User: How can a small binder cover a site where oily side chains, spread over a helix and nearby strands, lie among polar and charged groups? The target is a DUF4127 family protein from Enterobacteriaceae, possibly just one domain of it.

Target sequence: MNIISIPLDIRPYNYDFLISLASMDSNISLKMPAKEILGYKKQPASHQAVDDFINSHCADSDALIISLDMYLYGGLFPARIHQMELTELIARLNKIKTLKESYPALKIYVTGATYAKI

Starting minibinder, 73 residues: QRRVKAVYFANEDPELARRVRDELAEARRDLLATFRVDGVRFRIYRIGNFLVGFATDEKTGKLLNVYAIELED

Predicted structure:
Amino acid sequence: MNIISIPLDIRPYNYDFLISLASMDSNISLKMPAKEILGYKKQPASHQAVDDFINSHCADSDALIISLDMYLYGGLFPARIHQMELTELIARLNKIKTLKESYPALKIYVTGATYAKI
Amino acid sequence: QRRVKAVYFANEDPELARRVRDELAEARRDLLATFRVDGVRFRIYRIGNFLVGFATDEKTGKLLNVYAIELED
């Protein structure tokens, strides 16, 4: 069972916590981007680096857990201070839709609102 | 072989996280592990087919996050 996750940020309860939870079952393999590509405080994560991580693992993954604030804005602080245009936001969201269409067996779980399954 | 049925989480919604914790309080649950990272405590339980984790601030006791992974039988 292969899970990939794009967390909200590098804080322990968003990053290390999911790793710890997955470690309780040896049949779960969890992969997350290295902390250095996920940004720090007001410095946002690169959209390209996040997209590269997702695209390089989707074919071998059973589930993707993705934070919208990280995916759209590059982290929690960038999401609170962003100036992105609506067109750019829609283009980012359409990439998730395309991903779901390209990998119909991939379960995509979206965070940043409520319990959701796309 | 796919072993994960669903993933549940309550990240930045403390009221949802508290409600999940309270609704599971009466369930038979096994503490699997406790971790401590940078002032945050993780308590991880097995509850039936679920792995359920609670992340709390060690100094205040505030519930910071809940994750649950539902496994297939």

Reply: It has to bury nonpolar surface without crowding it or leaving polar groups unpaired. Here the binder lays a sheet across the target helix bearing Phe17, Leu21 and Met24, while its first strand meets target Ile65 and Tyr109. All structures and outcomes here come from computation, with no affinity measured.

Each variant carries a substitution in the binder and is compared with the parent, the best design up to that point.

User: What does isoleucine in place of Val7 do?

Reply: The predicted effect is neutral, so valine stays. Either side chain on this first strand rests against target Ile65 and Tyr109, and the extra carbon finds no new partner. Binder Lys5 loses a backbone hydrogen bond to target Tyr109 at no evident cost.

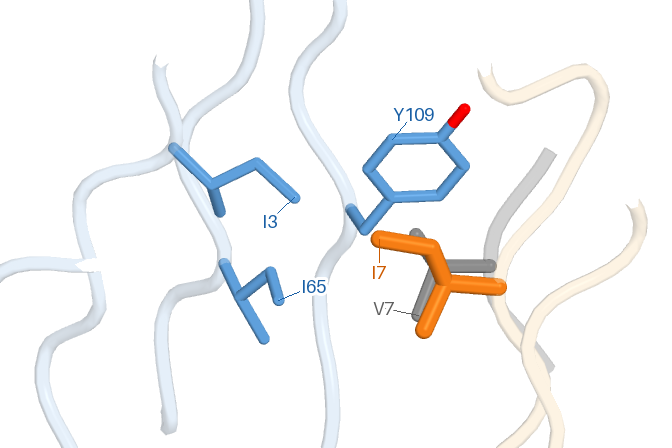
Isoleucine in place of Val7 beside target Ile3, Ile65 and Tyr109, with the old side chain gray, the new one orange and target residues blue. Each close-up shows one of several predicted models, with close polar atoms joined by dashes; the description keeps to bonds found in a majority of the models.

User: And methionine in place of Ile69?

Reply: This is expected to reduce affinity, and the parent stands. Ile69, on the fifth strand, nestles against target Leu21 and Ile28. The methionine variant cannot be placed reliably, so its contacts are unknown. A branched, less flexible side chain may suit this patch better.

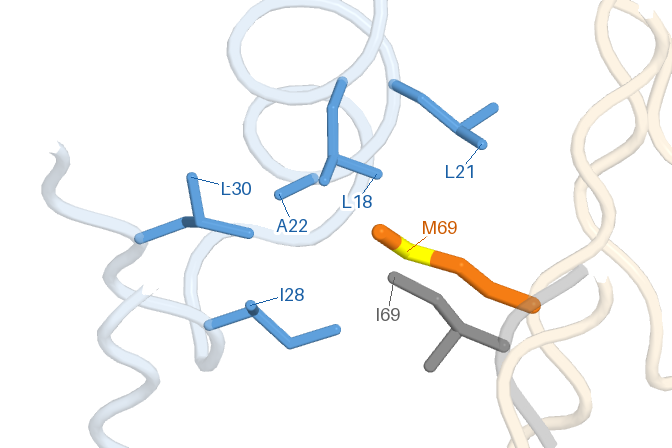
Methionine in place of Ile69, with target Leu18, Leu21, Ala22, Ile28 and Leu30.

User: What about alanine in place of Tyr67?

Reply: It brings a large predicted gain, and this variant becomes the parent. The fifth-strand tyrosine contacts target Phe17, Leu18 and Leu21, whereas alanine reaches only Phe17. However, binder Phe9 now meets target Leu18, and binder Ile69 meets target Ala22. The bulky ring probably props the surfaces apart, so removing it lets other nonpolar groups settle onto the helix.

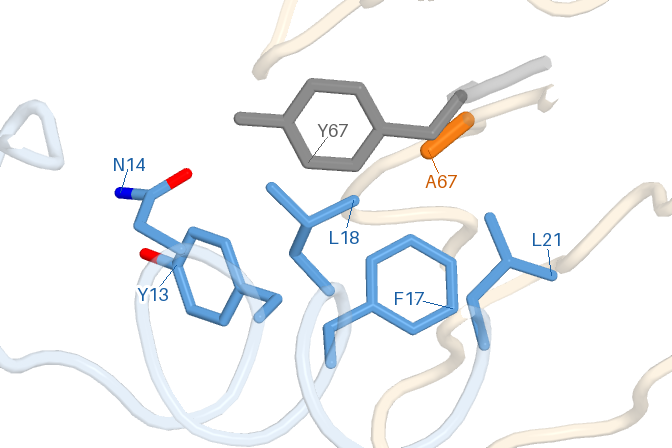
Alanine in place of Tyr67, with target Tyr13, Asn14, Phe17, Leu18 and Leu21.

User: How does tyrosine in place of Leu71 fare?

Reply: The predicted effect is positive, and Tyr71 is carried forward with Ala67. Leucine, further along the fifth strand, only grazes target Asp25 and Ile28. Tyrosine forms a hydrogen bond to that aspartate, suggesting that a longer side chain with a donor suits this polar loop. The gain comes even though binder Val7 parts from target Ile65, and binder Leu51 loosens from target Leu21 and Met24.

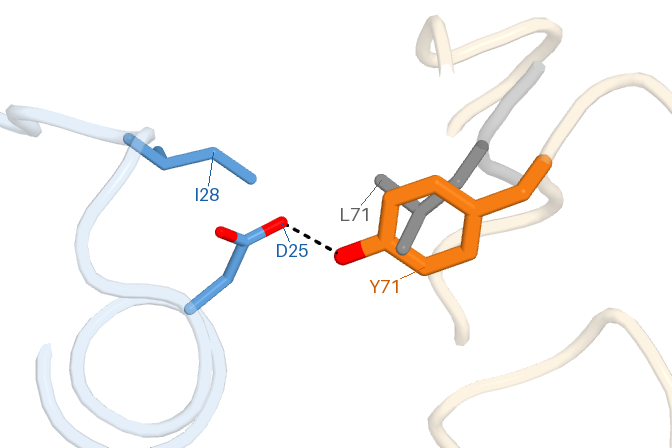
Tyrosine in place of Leu71, with target Asp25 and Ile28.

User: What happens with tyrosine in place of Phe42?

Reply: There is a predicted loss, so phenylalanine remains. From the third strand it fits against target Pro12, Asp16, Phe17 and Ser20. Tyrosine trades target Asp16 and Ser20 for contact with target Tyr13, including a hydrogen bond to its backbone. Binder Phe35, Val37 and Val40 also lose target Met24, Asp16 and Pro12, respectively. Accommodating the hydroxyl seems to disturb more packing than the bond repays, despite new backbone pairing with target Ala116 and Ile118.

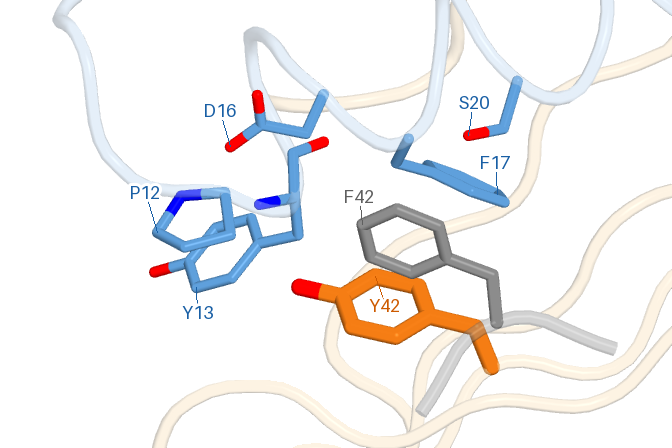
Tyrosine in place of Phe42, with target Pro12, Tyr13, Asp16, Phe17 and Ser20.

User: And glutamate in place of Ala68?

Reply: Predicted affinity is about the same, and the parent is kept. Both residues at this fifth-strand position merely brush target Leu21, so the charge probably escapes burial. A new hydrogen bond between binder Gln1 and target Asn27 brings no clear benefit.

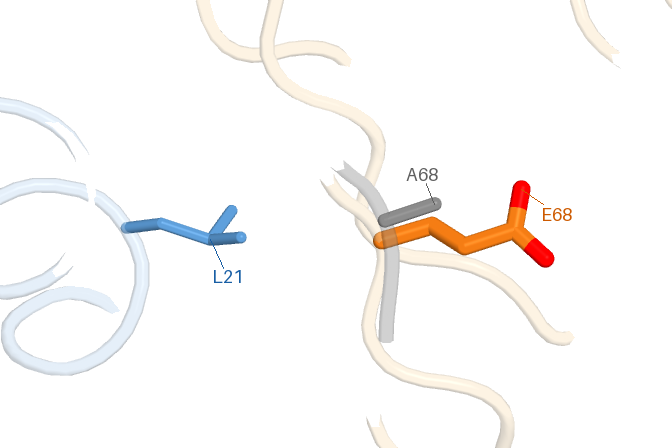
Glutamate in place of Ala68, with target Leu21.

User: What does isoleucine in place of Phe54 do?

Reply: The prediction hardly moves, and Phe54 stays. This fourth-strand residue only skims target Phe17, whether aromatic or aliphatic, so its ring appears to add little to the interface.

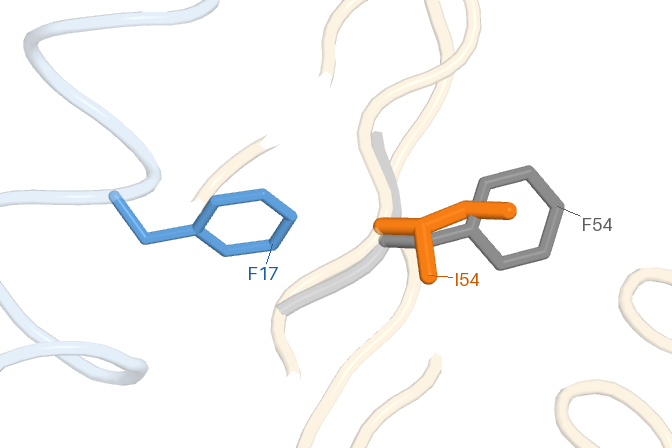
Isoleucine in place of Phe54, with target Phe17.

User: How about lysine in place of Phe35?

Reply: The predicted effect is neutral, leaving the parent as it is. Phenylalanine on the second strand covers target Ser20 and Met24, while lysine keeps only a glancing contact with the serine. That packing seems dispensable, though the contacts do not show why.

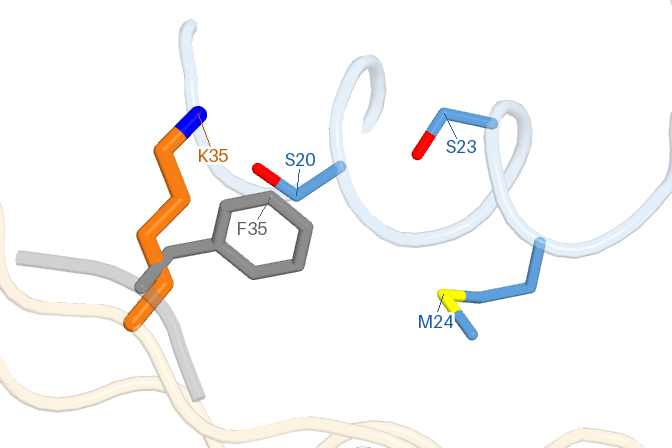
Lysine in place of Phe35, with target Ser20, Ser23 and Met24.

User: What comes of glutamate in place of Asp38?

Reply: No appreciable change in affinity is expected, so aspartate is retained. Both loop residues lie against target Pro12, and the longer glutamate adds a salt bridge to target Lys35. Such pairs often yield little when water competes for the charges, which may apply here.

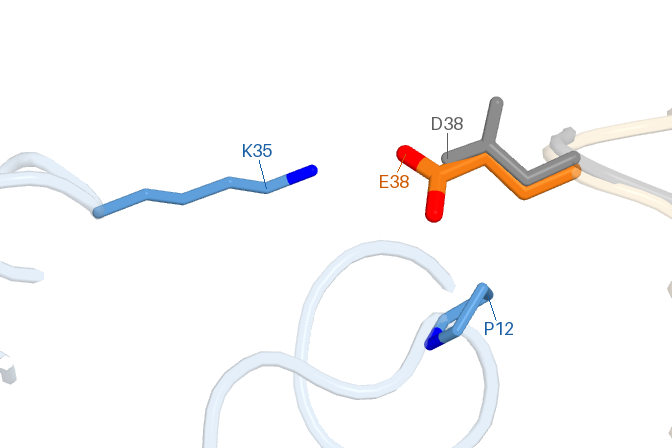
Glutamate in place of Asp38, with target Pro12 and Lys35.

User: And glutamine in place of Glu12?

Reply: This variant is predicted to be level with the parent and is not adopted. The loop glutamate forms a salt bridge with target Arg11 and a hydrogen bond with target Tyr13. Glutamine gives these up and leans on target Thr111 instead, so the charge does not appear essential.

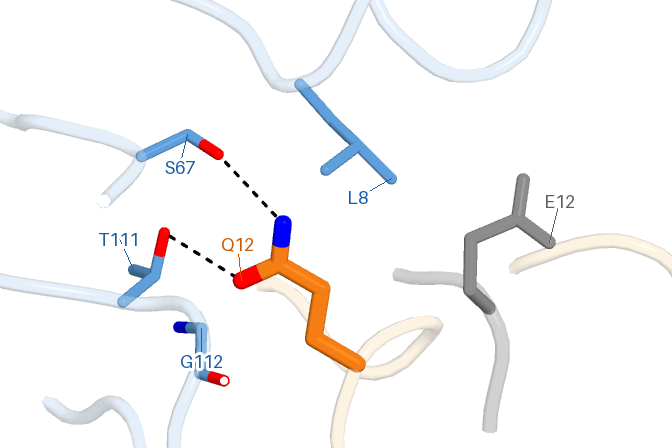
Glutamine in place of Glu12, with the old binder overlaid on the new pose near target Leu8, Ser67, Thr111 and Gly112.

User: What about arginine in place of Ala33?

Reply: The predicted effect is negative, and alanine stays. Either residue on the second strand touches target Met24. With arginine, though, binder Phe35 loses that methionine, and binder Val37 and Val40 lose target Asp16 and Pro12, respectively. The long, charged side chain plausibly nudges this part of the sheet out of position.

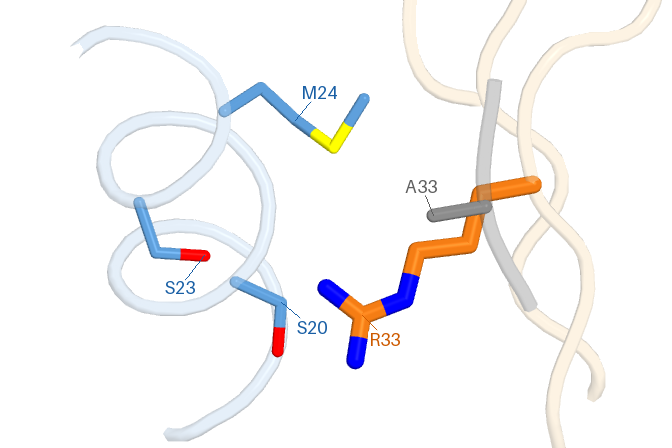
Arginine in place of Ala33, with target Ser20, Ser23 and Met24.

User: How does isoleucine in place of Leu16 fare?

Reply: Neither gain nor loss is predicted, so the parent continues. Leucine in the binder's helix reaches target Tyr115, while isoleucine has no consistent partner. Binder Ile44 also slips off target Ser20. Neither contact seems decisive.

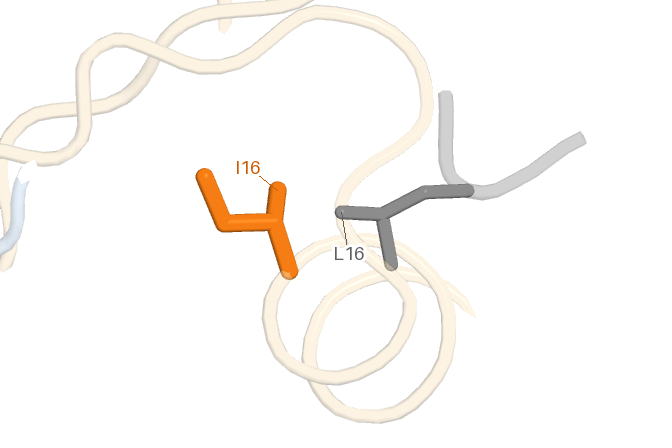
Isoleucine in place of Leu16, with the old binder overlaid on the new pose and no target residue near enough to draw.

User: What does asparagine in place of Leu51 do?

Reply: Modelled affinity holds steady, and leucine is kept. In this parent, the fourth-strand leucine sits only at the fringe of target Leu21, Met24 and Asp25. Asparagine is similarly loose against the first two, which may explain why a polar group is tolerated. Binder Phe9 picks up target Leu30 without a clear advantage.

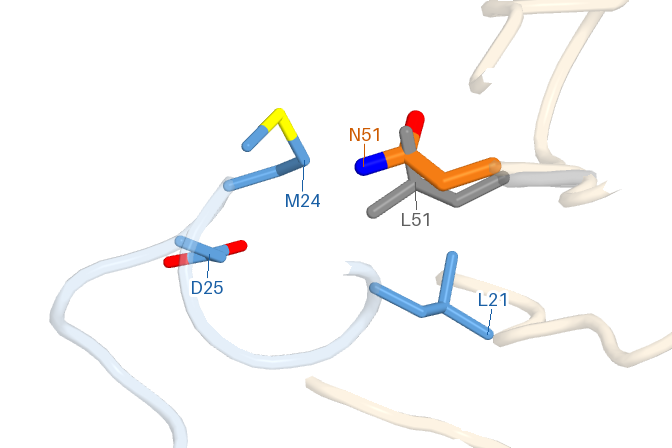
Asparagine in place of Leu51, with target Leu21, Met24 and Asp25.

User: And lysine in place of Asn65?

Reply: The predicted effect is negligible, so Asn65 remains. Both residues on the fifth strand lie against target Tyr13 and Phe17, but lysine lacks asparagine's hydrogen bond to the tyrosine's backbone. Binder Val40 also loses target Tyr13, and binder Ile44 loses target Ser20. Lysine's hydrocarbon stretch may compensate by covering the aromatic rings.

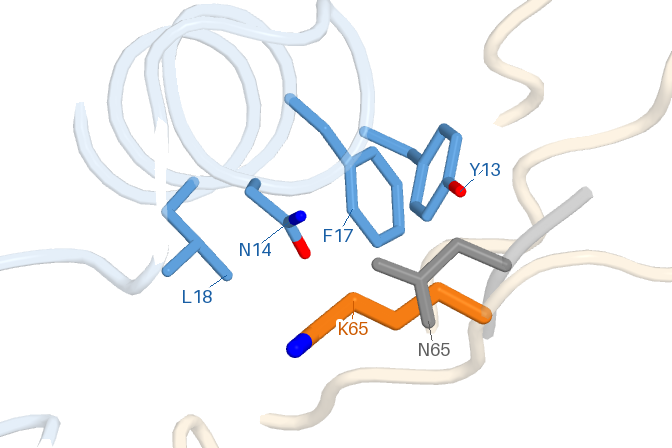
Lysine in place of Asn65, with target Tyr13, Asn14, Phe17 and Leu18.

User: What happens with arginine in place of Ala6?

Reply: It is expected to enhance affinity, and Arg6 joins Ala67 and Tyr71 in the parent. This first-strand position hardly engages the target: alanine grazes its Ile118, and arginine its Tyr109. Nearby, binder Val7 regains target Ile65, while binder Phe9 and Ala10 reach target Leu30 and Thr111, respectively. The benefit is probably indirect, through reseating this segment, although arginine's own contacts do not explain how.

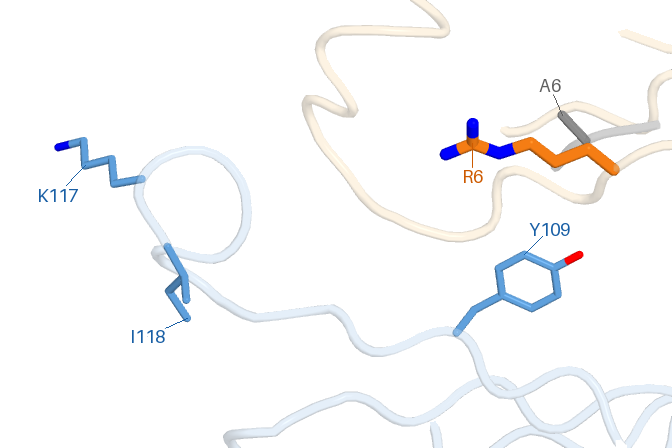
Arginine in place of Ala6, with target Tyr109, Lys117 and Ile118.

User: How about isoleucine in place of Ala17?

Reply: The prediction is essentially unchanged, and alanine stays. Neither residue at this position in the binder's helix keeps contact with the target, so the added nonpolar bulk has no target surface to cover. Binder Asn11 comes against target Leu8 with no evident effect.

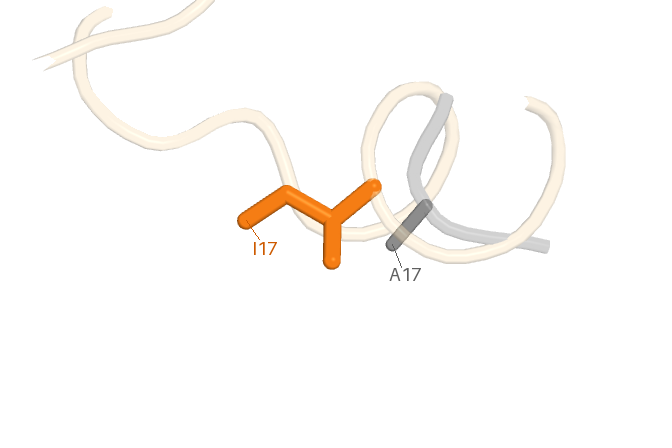
Isoleucine in place of Ala17, with no target residue near enough to draw.

User: And valine in place of Ala67?

Reply: The predicted loss is large, so the parent keeps alanine. Valine retains target Phe17 and adds target Leu21, and binder Leu51 returns to target Leu21 and Met24. Yet binder Phe9 swaps target Leu30 for Thr111, binder Ala10 loses that threonine, and binder Ile69 loses target Ile28. Since tyrosine and valine both fare much worse than alanine, this fifth-strand position likely has very little room when the surrounding residues are well seated.

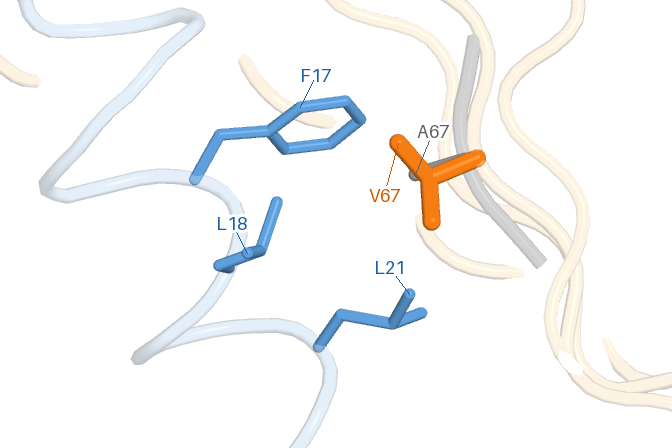
Valine in place of Ala67, with target Phe17, Leu18 and Leu21.

User: Which design comes out best overall?

Reply: It combines arginine in place of Ala6, alanine in place of Tyr67 and tyrosine in place of Leu71. The predicted gain over the start is large, and the interface is modelled with confidence.

Final sequence: QRRVKRVYFANEDPELARRVRDELAEARRDLLATFRVDGVRFRIYRIGNFLVGFATDEKTGKLLNVAAIEYED

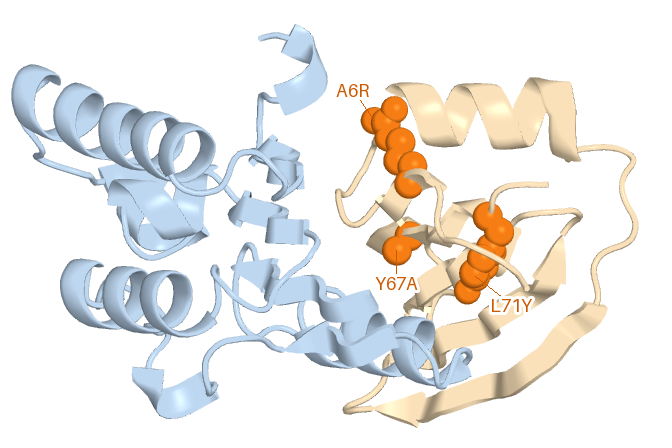
The whole final complex, with the target pale blue, the binder pale orange and side chains that differ from the start as orange spheres.

User: What does this target want from a binder?

Reply: The predictions favor a largely nonpolar sheet fitted closely to the target helix. Binder Phe42 covers target Pro12, Asp16, Phe17 and Ser20, with binder Val37 and Val40 alongside. Branched Ile44 and Ile69 on the binder share target Leu21 and extend to target Met24 and Ile28, respectively. Binder Phe9 supplies a ring among target Leu18, Leu21, Leu30 and Ile65.

They also favor a very small side chain, alanine, at binder position 67, and tyrosine at 71 as a hydrogen-bond partner for target Asp25. Arginine is preferred to alanine at binder position 6, apparently for its effect on neighboring residues.

In the binder, the predictions argue against extra bulk at 67, arginine at 33, a ring hydroxyl at 42 and methionine at 69. Adding a salt bridge at 38 or removing one at 12 changes little. Across this site, predicted affinity seems to depend more on how the whole face fits than on how much any one side chain touches.